Student: The target is the ferrous iron transporter FeoA-like domain-containing protein from Myxococcia: MTSPQPASAPPSPPPMPQPETLDRIPRGGLVRVLDIEGSVGGDPIARRLGDLGIREGVAIEVIRRAPLGDPTVFELHGYQLCLRRSESARVRVAIDRAKPART

The starting minibinder is: NNGGVEVEVKMPEPIKDPDMRAMIFTAIGMAAEEVRRKYGKARLRIRVRRVAKGIIRADIRVYLPDKKRPEEHKILFLDEKDNQ

In silico complex, binder last:
């Protein structure tokens, strides 16, 4: 007699390939920075993001998005940072499963 | 002005680029709306200055109607648009 069923673990959605970017994270989302697109090539936008405190391992929360969808205000390091989508789309992130987003 | 939220902005060093000004005032508008939703009536005192190459800092102090001390002090950074 065969065991009838697998554990009720749902199939995870396919692992997100690491293309999740900060611009796609909804309000209240909490993420950690993986890298910044263009940083290897010396892109000025990537450099400015680093100067603004965005670096690998940094935790970022999405605070508020303007009504037209851009720009967005984020929180990191105890301060807020206002970015355009052209900037936040450069930041690759991993969703932080440890805590629910604040509201 | 903003449904009972009054905003005072000071820029000791004027920021003249129209696109940067638009972004700053959009960010200020978002802050004012957040304050209105949270507190209703308030006064915001905001100082905007350049603190490094390409980095603008806004200090946002929120005052409730009957309070002399700020209820909140938020620091907001903005990326200054590259004008090169």
């Amino acid at each position: 007699m065969t065991s009838p069923q697998p554990a009720s673990a749902p199939p995870s959605p396919p692992p997100m390939p690491q293309p999740e970017t900060l611009d796609r994270i909804p309000r209240g989302g909490l993420v950690r920075v993986l890298d910044i697109e263009g940083s290897v090539g010396g892109d000025p936008i990537a450099r400015r993001l680093g100067d603004l405190g965005i670096r690998e391992g940094v935790a970022i929360e999405v605070i508020r998005r303007a009504p037209l969808g851009d720009p967005t205000v984020f929180e990191l390091h105890g301060y807020q940072l206002c970015l355009r989508r052209s900037e936040s789309a450069r930041v690759r992130v991993a969703i932080d499963r440890a805590k629910p987003a604040r509201t | 002005n903003n449904g009972g939220v009054e905003v005072e902005v000071k820029m000791p060093e004027p920021i003249k680029d129209p696109d940067m000004r638009a972004m700053i005032f959009t960010a200020i508008g978002m802050a004012a709306e957040e304050v209105r939703r949270k507190y209703g009536k308030a006064r915001l005192r905001i100082r905007v200055r350049r603190v490094a190459k390409g980095i603008i800092r806004a200090d946002i102090r929120v005052y409730l109607p009957d309070k002399k001390r700020p209820e909140e002090h938020k620091i907001l950074f903005l990326d200054e648009k590259d004008n090169q």

Tutor: All structures and binding effects here are a model's predictions, plausible perhaps, but not measured.

Student: What happens with A31F+L76I? Binder Ala31, in the first helix, has no lasting target contact, while Leu76, in the fourth strand, lies against the target's Gln80, Leu81 and Cys82.

Tutor: This candidate is predicted to bind more tightly and becomes the template. Phe31 grazes the target's Arg64 and Gln80, and Ile76 keeps only Gln80. Binder Met30 now reaches target Arg65, Glu34 forms a salt bridge with target Arg64, and Asp79 hydrogen-bonds to target Arg84 through the backbone. The helix may sit better, but neither edit can be credited alone.

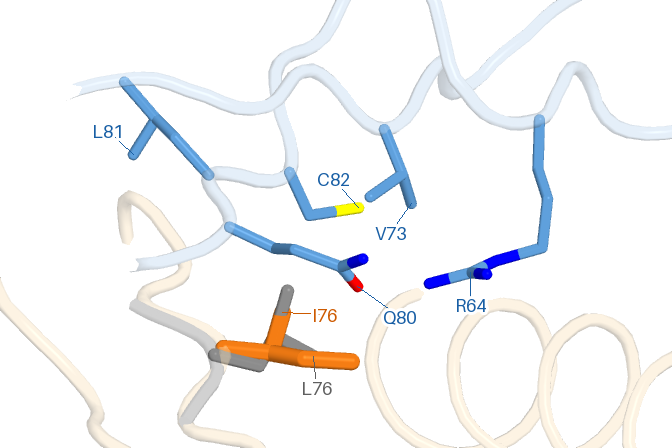
L76I near target Arg64, Val73, Gln80, Leu81 and Cys82, with the old side chain gray, the new one orange and the target's residues blue. Each close-up shows one of several predicted models, with close polar atoms joined by dashes; the text counts only contacts that most of the models share.

Student: What about M11F? Binder Met11 sits in a loop, without consistent contact with the target.

Tutor: Predicted binding is essentially unchanged, so the template stays. Phe11 makes no lasting contact either. A backbone hydrogen bond from binder Lys81 to target Arg48 disappears, apparently at little cost.

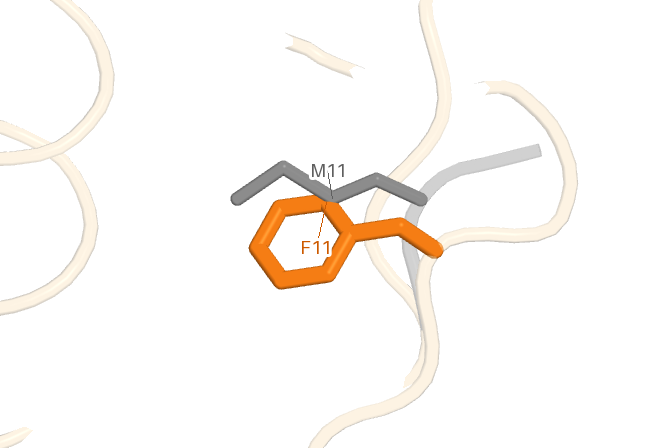
M11F, with no target residue close enough to draw.

Student: And D19E? Asp19, in the binder's first helix, just brushes the target's Arg84.

Tutor: The modelled interface is about as good as before, and we keep the template. Glu19 retains the charge but finds no regular partner, and the binder's Lys81 bond goes again. The original touch is probably too marginal to matter.

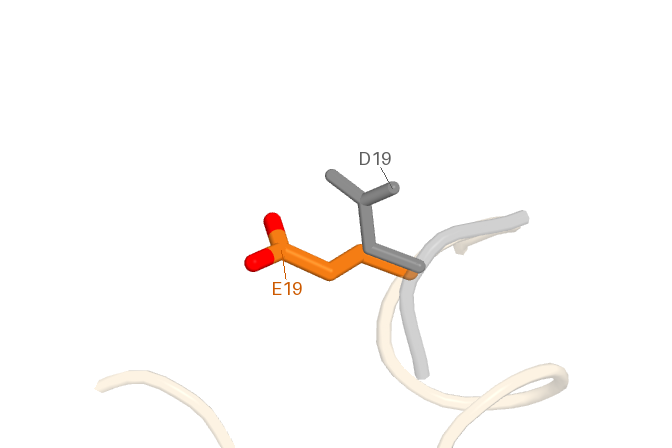
D19E, with no target residue within drawing range.

Student: D82E makes the same exchange in a binder loop, where Asp82 rests against target Arg84.

Tutor: It makes no real difference to the prediction and is not adopted. Glu82 loses the contact, which suggests that it contributes little.

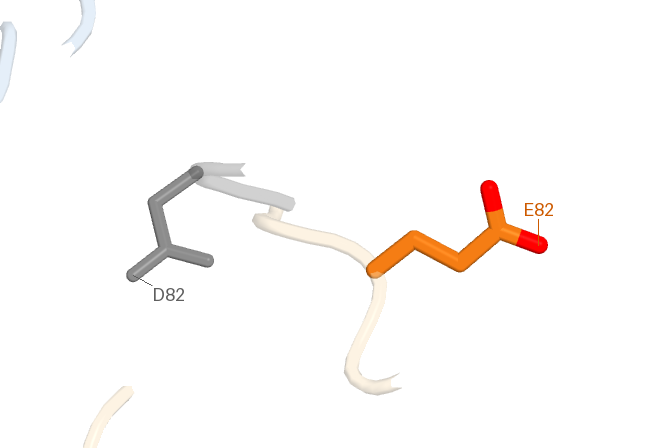
D82E, with the old binder laid onto the new pose and no target residue near enough to show.

Student: How does M30I+D79W fare? The binder's helical Met30 covers target Arg64, Arg65 and Ala66. Its loop residue Asp79 has a salt bridge to target Arg48 and the bond to Arg84, but also lies against the similarly charged Glu87.

Tutor: The modelled interface deteriorates sharply, so both edits are dropped. Ile30 reaches only Arg64. Trp79 meets the target's Ile45, Arg48, Leu49 and Glu87, without aspartate's polar bonds. The shorter, branched isoleucine may cover too little, or tryptophan may be too bulky; the pair leaves that open.

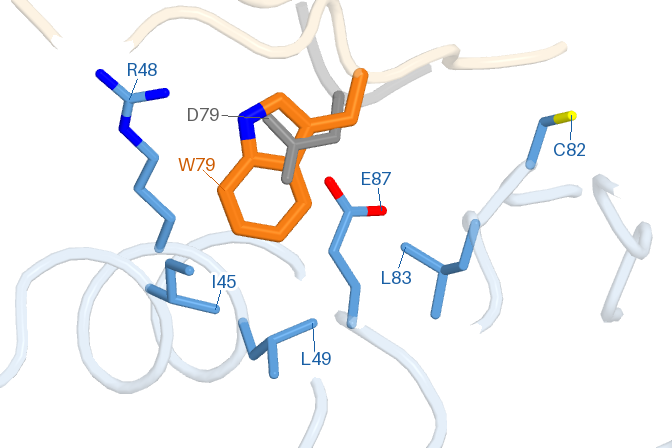
D79W among target Ile45, Arg48, Leu49, Cys82, Leu83 and Glu87.

Student: Next is F31D+E34V, both in the binder's helix. Phe31 lightly touches target Arg64 and Gln80, and Glu34 forms the salt bridge with Arg64.

Tutor: This one is predicted to bind more weakly, and the template stands. Asp31 has no lasting target contact. Val34 still touches Arg64 but cannot pair with its charge. Losing the bridge is a plausible cause, though losing the aromatic ring may also count.

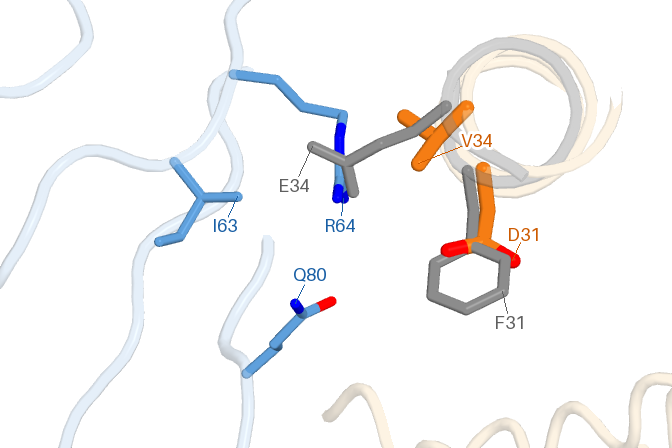
E34V and F31D beside target Ile63, Arg64 and Gln80.

Student: What of E34D+F77N? Binder Glu34 pairs with target Arg64. Phe77, in the binder's fourth strand, contacts target Leu52 and Tyr79 and makes backbone hydrogen bonds with Gln80 and Cys82.

Tutor: The modelled interface deteriorates, so neither edit is kept. Asp34 preserves the salt bridge, and Asn77 preserves the backbone bonds and the Tyr79 contact, but Leu52 is lost. A small polar side chain probably covers that leucine poorly, although the shorter acid could share the blame.

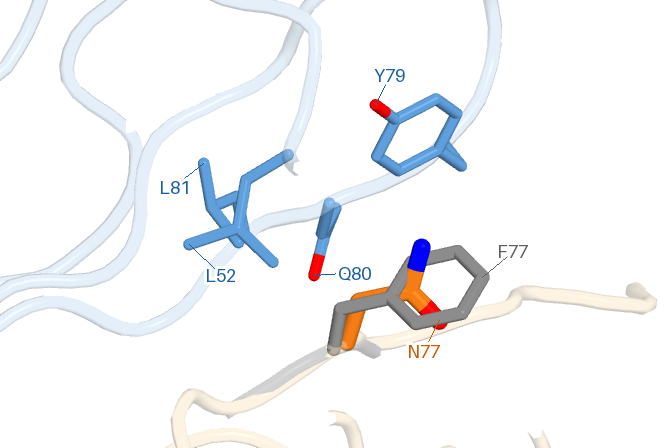
F77N near target Leu52, Tyr79, Gln80 and Leu81.

Student: And E34K alone, replacing the binder's salt-bridge partner for target Arg64?

Tutor: Binding is predicted to be far weaker, and the edit is discarded. The model cannot place this binder reliably, so there are no new contacts to read. Lysine would put a positive charge beside the arginine, presumably turning attraction into repulsion.

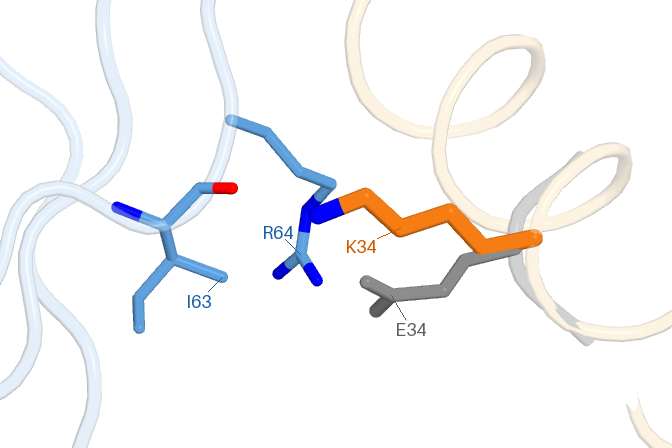
E34K laid onto the earlier design's pose, beside target Ile63 and Arg64.

Student: What does I75Y do? Ile75, in the binder's fourth strand, bonds backbone to backbone with target Gln80.

Tutor: The prediction hardly moves, nor does the template change. Tyr75 makes the same bond. Because that interaction uses the main chain, the side chain seems to have some freedom.

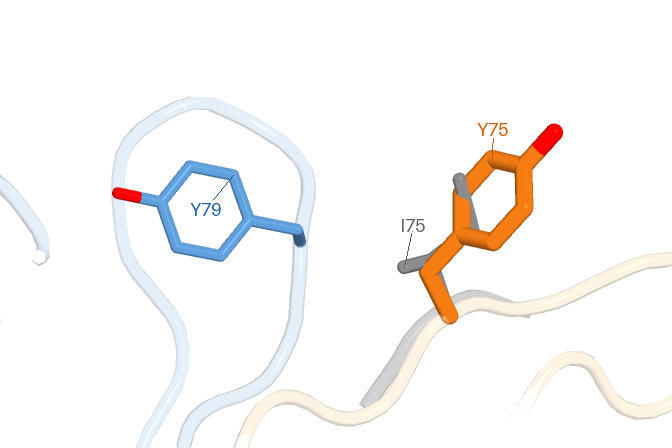
I75Y next to target Tyr79.

Student: Now A27G. Ala27, in the binder's helix, sits against target Cys82.

Tutor: That candidate is predicted to bind much more weakly and is set aside. No trustworthy bound arrangement emerges. Glycine removes the methyl group that meets Cys82 and also tends to destabilize helices, so either effect could be responsible.

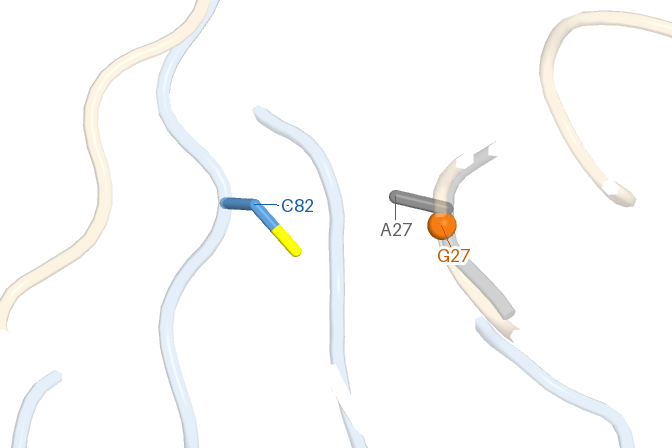
A27G beside target Cys82.

Student: What about D79M? Binder Asp79 still has its salt bridge to target Arg48, its backbone bond to Arg84 and its acidic neighbor, Glu87.

Tutor: The modelled interface improves, making this the new template. Met79 has a backbone hydrogen bond to Arg48, and the binder settles in a different position. Its Lys74 takes over the backbone pairing with target Gln80 from Ile75, and its Phe77 leaves target Tyr79. Removing repulsion from Glu87 may help, but tryptophan also removed that charge, so methionine's flexibility or the absence of M30I may matter too. The salt bridge appears dispensable.

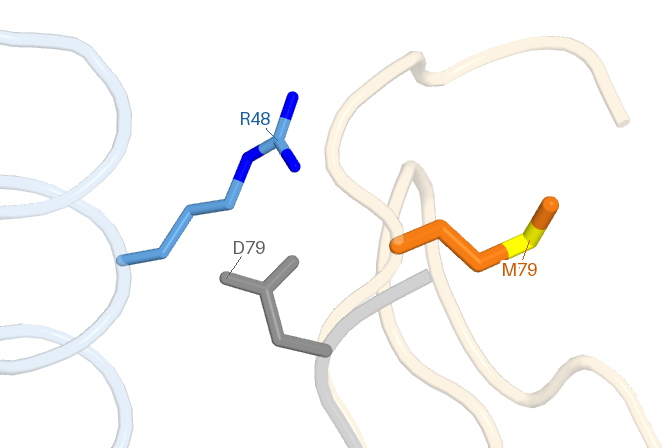
D79M near target Arg48, with the old binder laid onto the new pose.

Student: How about F77H? In this template, binder Phe77 leans on target Cys82.

Tutor: Predicted binding stays about level, and Phe77 remains. His77 touches target Leu52 and restores the earlier backbone bonds with Gln80 and Cys82, while binder Ile75 reclaims its Gln80 bond from Lys74. The strand seems able to pair in either alignment at similar cost.

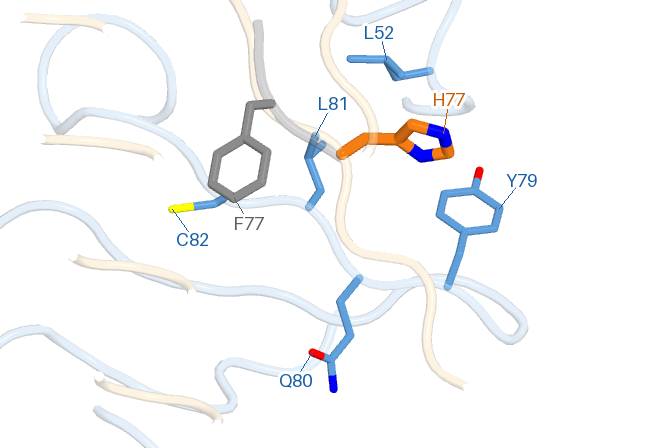
F77H among target Leu52, Tyr79, Gln80, Leu81 and Cys82.

Student: And T26M? Thr26, in the binder's helix, contacts Pro71 in a target loop.

Tutor: The modelled interface neither improves nor deteriorates appreciably, so the template holds. The longer Met26 keeps Pro71 and adds target Ala66, but the extra contact brings no evident benefit.

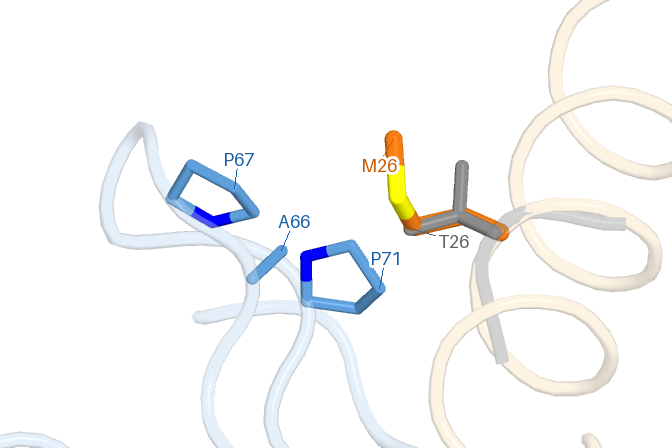
T26M near target Ala66, Pro67 and Pro71.

Student: What happens with A27F+K74V? Binder Ala27 touches target Cys82, and Lys74 pairs through its backbone with target Gln80.

Tutor: Weaker binding is predicted, and we keep neither edit. Phe27 reaches target Val73 as well as Cys82, and Val74 touches Gln80 without the backbone bond. The binder moves, and its Met30 loses target Arg65. A large ring may wedge the helix out of place, though the valine's part cannot be separated.

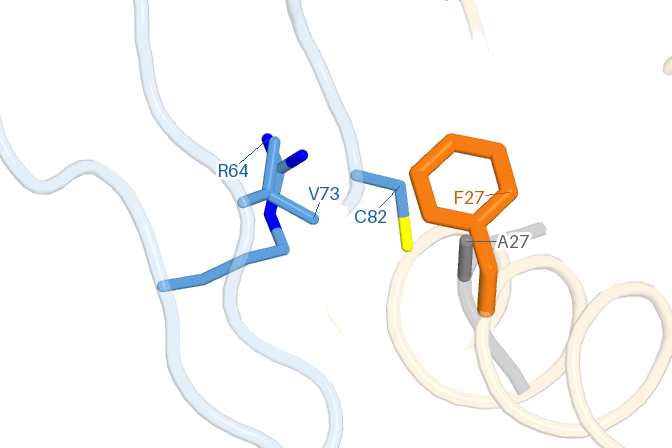
A27F near target Arg64, Val73 and Cys82.

Student: What about L78F? Leu78, in the binder's fourth strand, nestles against target Leu49, Leu52 and Leu83.

Tutor: It is predicted to bind more tightly and is carried forward as the template. Phe78 keeps those leucines, adds target Ile45, Arg48 and Glu87, and bonds backbone to backbone with Cys82. Binder Met79 trades its Arg48 bond for contact with target Arg84, while binder Lys53 gains a backbone bond to Arg48. The larger ring probably fills the hydrophobic hollow between the target's helices and strand more completely.

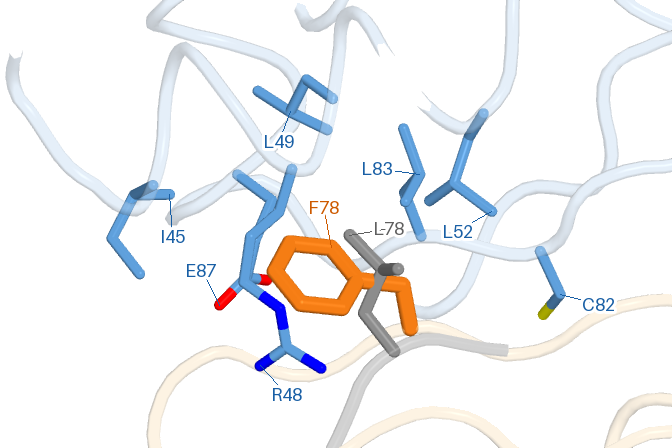
L78F surrounded by target Ile45, Arg48, Leu49, Leu52, Cys82, Leu83 and Glu87.

Student: And K74L? Binder Lys74 now only skims target Tyr79 and Gln80.

Tutor: Little changes in predicted binding, so lysine stays. Leu74 rests on Gln80 and the binder repositions, its Ile75 regaining the backbone bond to Gln80 as its Lys53 loses the bond to target Arg48. Gains and losses may simply cancel.

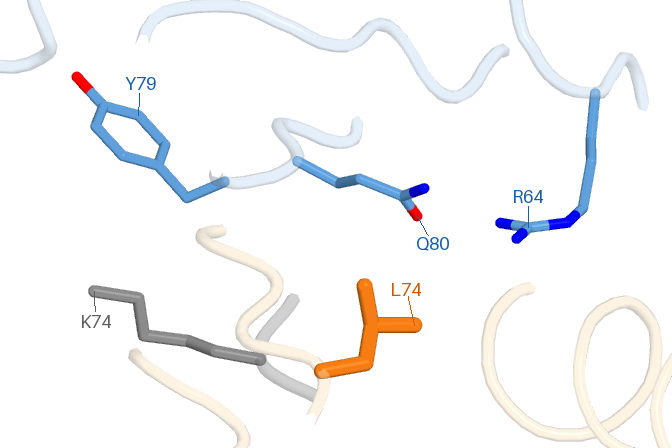
K74L near target Arg64, Tyr79 and Gln80.

Student: What does E80N do? Glu80, in a binder loop, touches target Ile45, forms a salt bridge with Arg90, and makes a backbone hydrogen bond to Glu87, whose charge it shares.

Tutor: The modelled interface comes out much the same, and the edit is not taken up. Asn80 keeps the Ile45 contact and the backbone bond. It sheds both the attraction to Arg90 and the repulsion from Glu87, which plausibly offset each other.

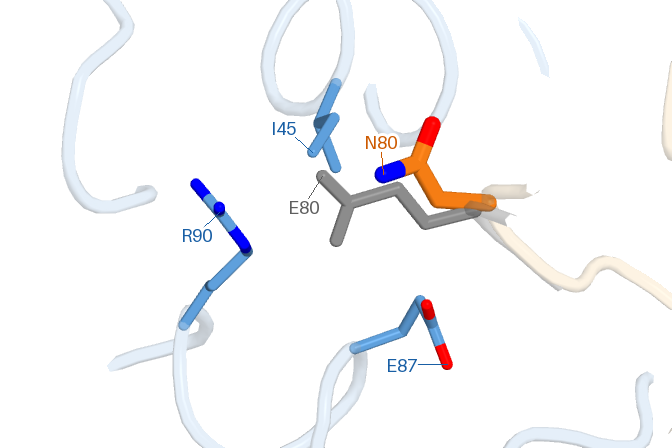
E80N beside target Ile45, Glu87 and Arg90.

Student: Which design is best overall?

Tutor: The one carrying A31F+L76I+L78F+D79M. It is predicted to bind far more tightly than the start, with a confidently modelled interface. Its sequence is: NNGGVEVEVKMPEPIKDPDMRAMIFTAIGMFAEEVRRKYGKARLRIRVRRVAKGIIRADIRVYLPDKKRPEEHKIIFFMEKDNQ

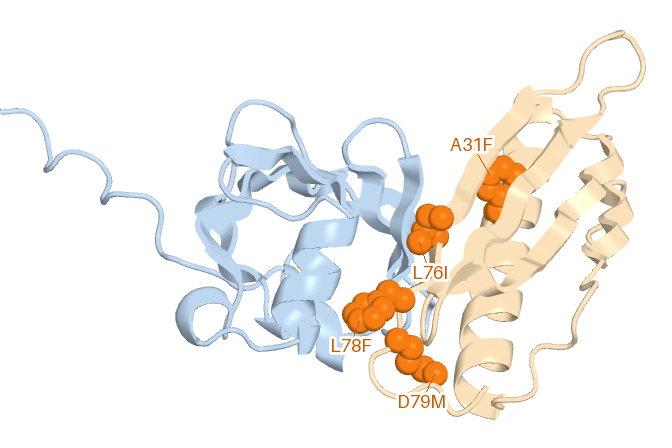
The final complex, with the target pale blue, the binder pale orange and side chains that differ from the start as orange spheres.

Student: So what does this target want from a binder?

Tutor: The predictions favor a strand that pairs with the backbone of the target's Gln80 and Cys82, here through binder Ile76 and Phe78. That strand should place an aromatic side chain, Phe78, among target Ile45, Leu49, Leu52 and Leu83. At binder position 79, near the target's Glu87, flexible, neutral methionine is preferred to aspartate.

They also favor a helix lying alongside. Binder Met23 covers target Pro71 and Cys82 to Arg84, a small alanine suits position 27, Met30 spans target Arg64 to Ala66, and Glu34 supplies a negative charge for Arg64. Phe31 also meets Arg64, though its benefit is seen only together with Ile76.

The clearest things to avoid are glycine at binder position 27 and a positive charge at 34. M30I+D79W, F31D+E34V, E34D+F77N and A27F+K74V are disfavored as pairs, with the blame unresolved. The single edits tried at binder positions 11, 19, 26, 74, 75, 77, 80 and 82 are tolerated, but offer no predicted gain.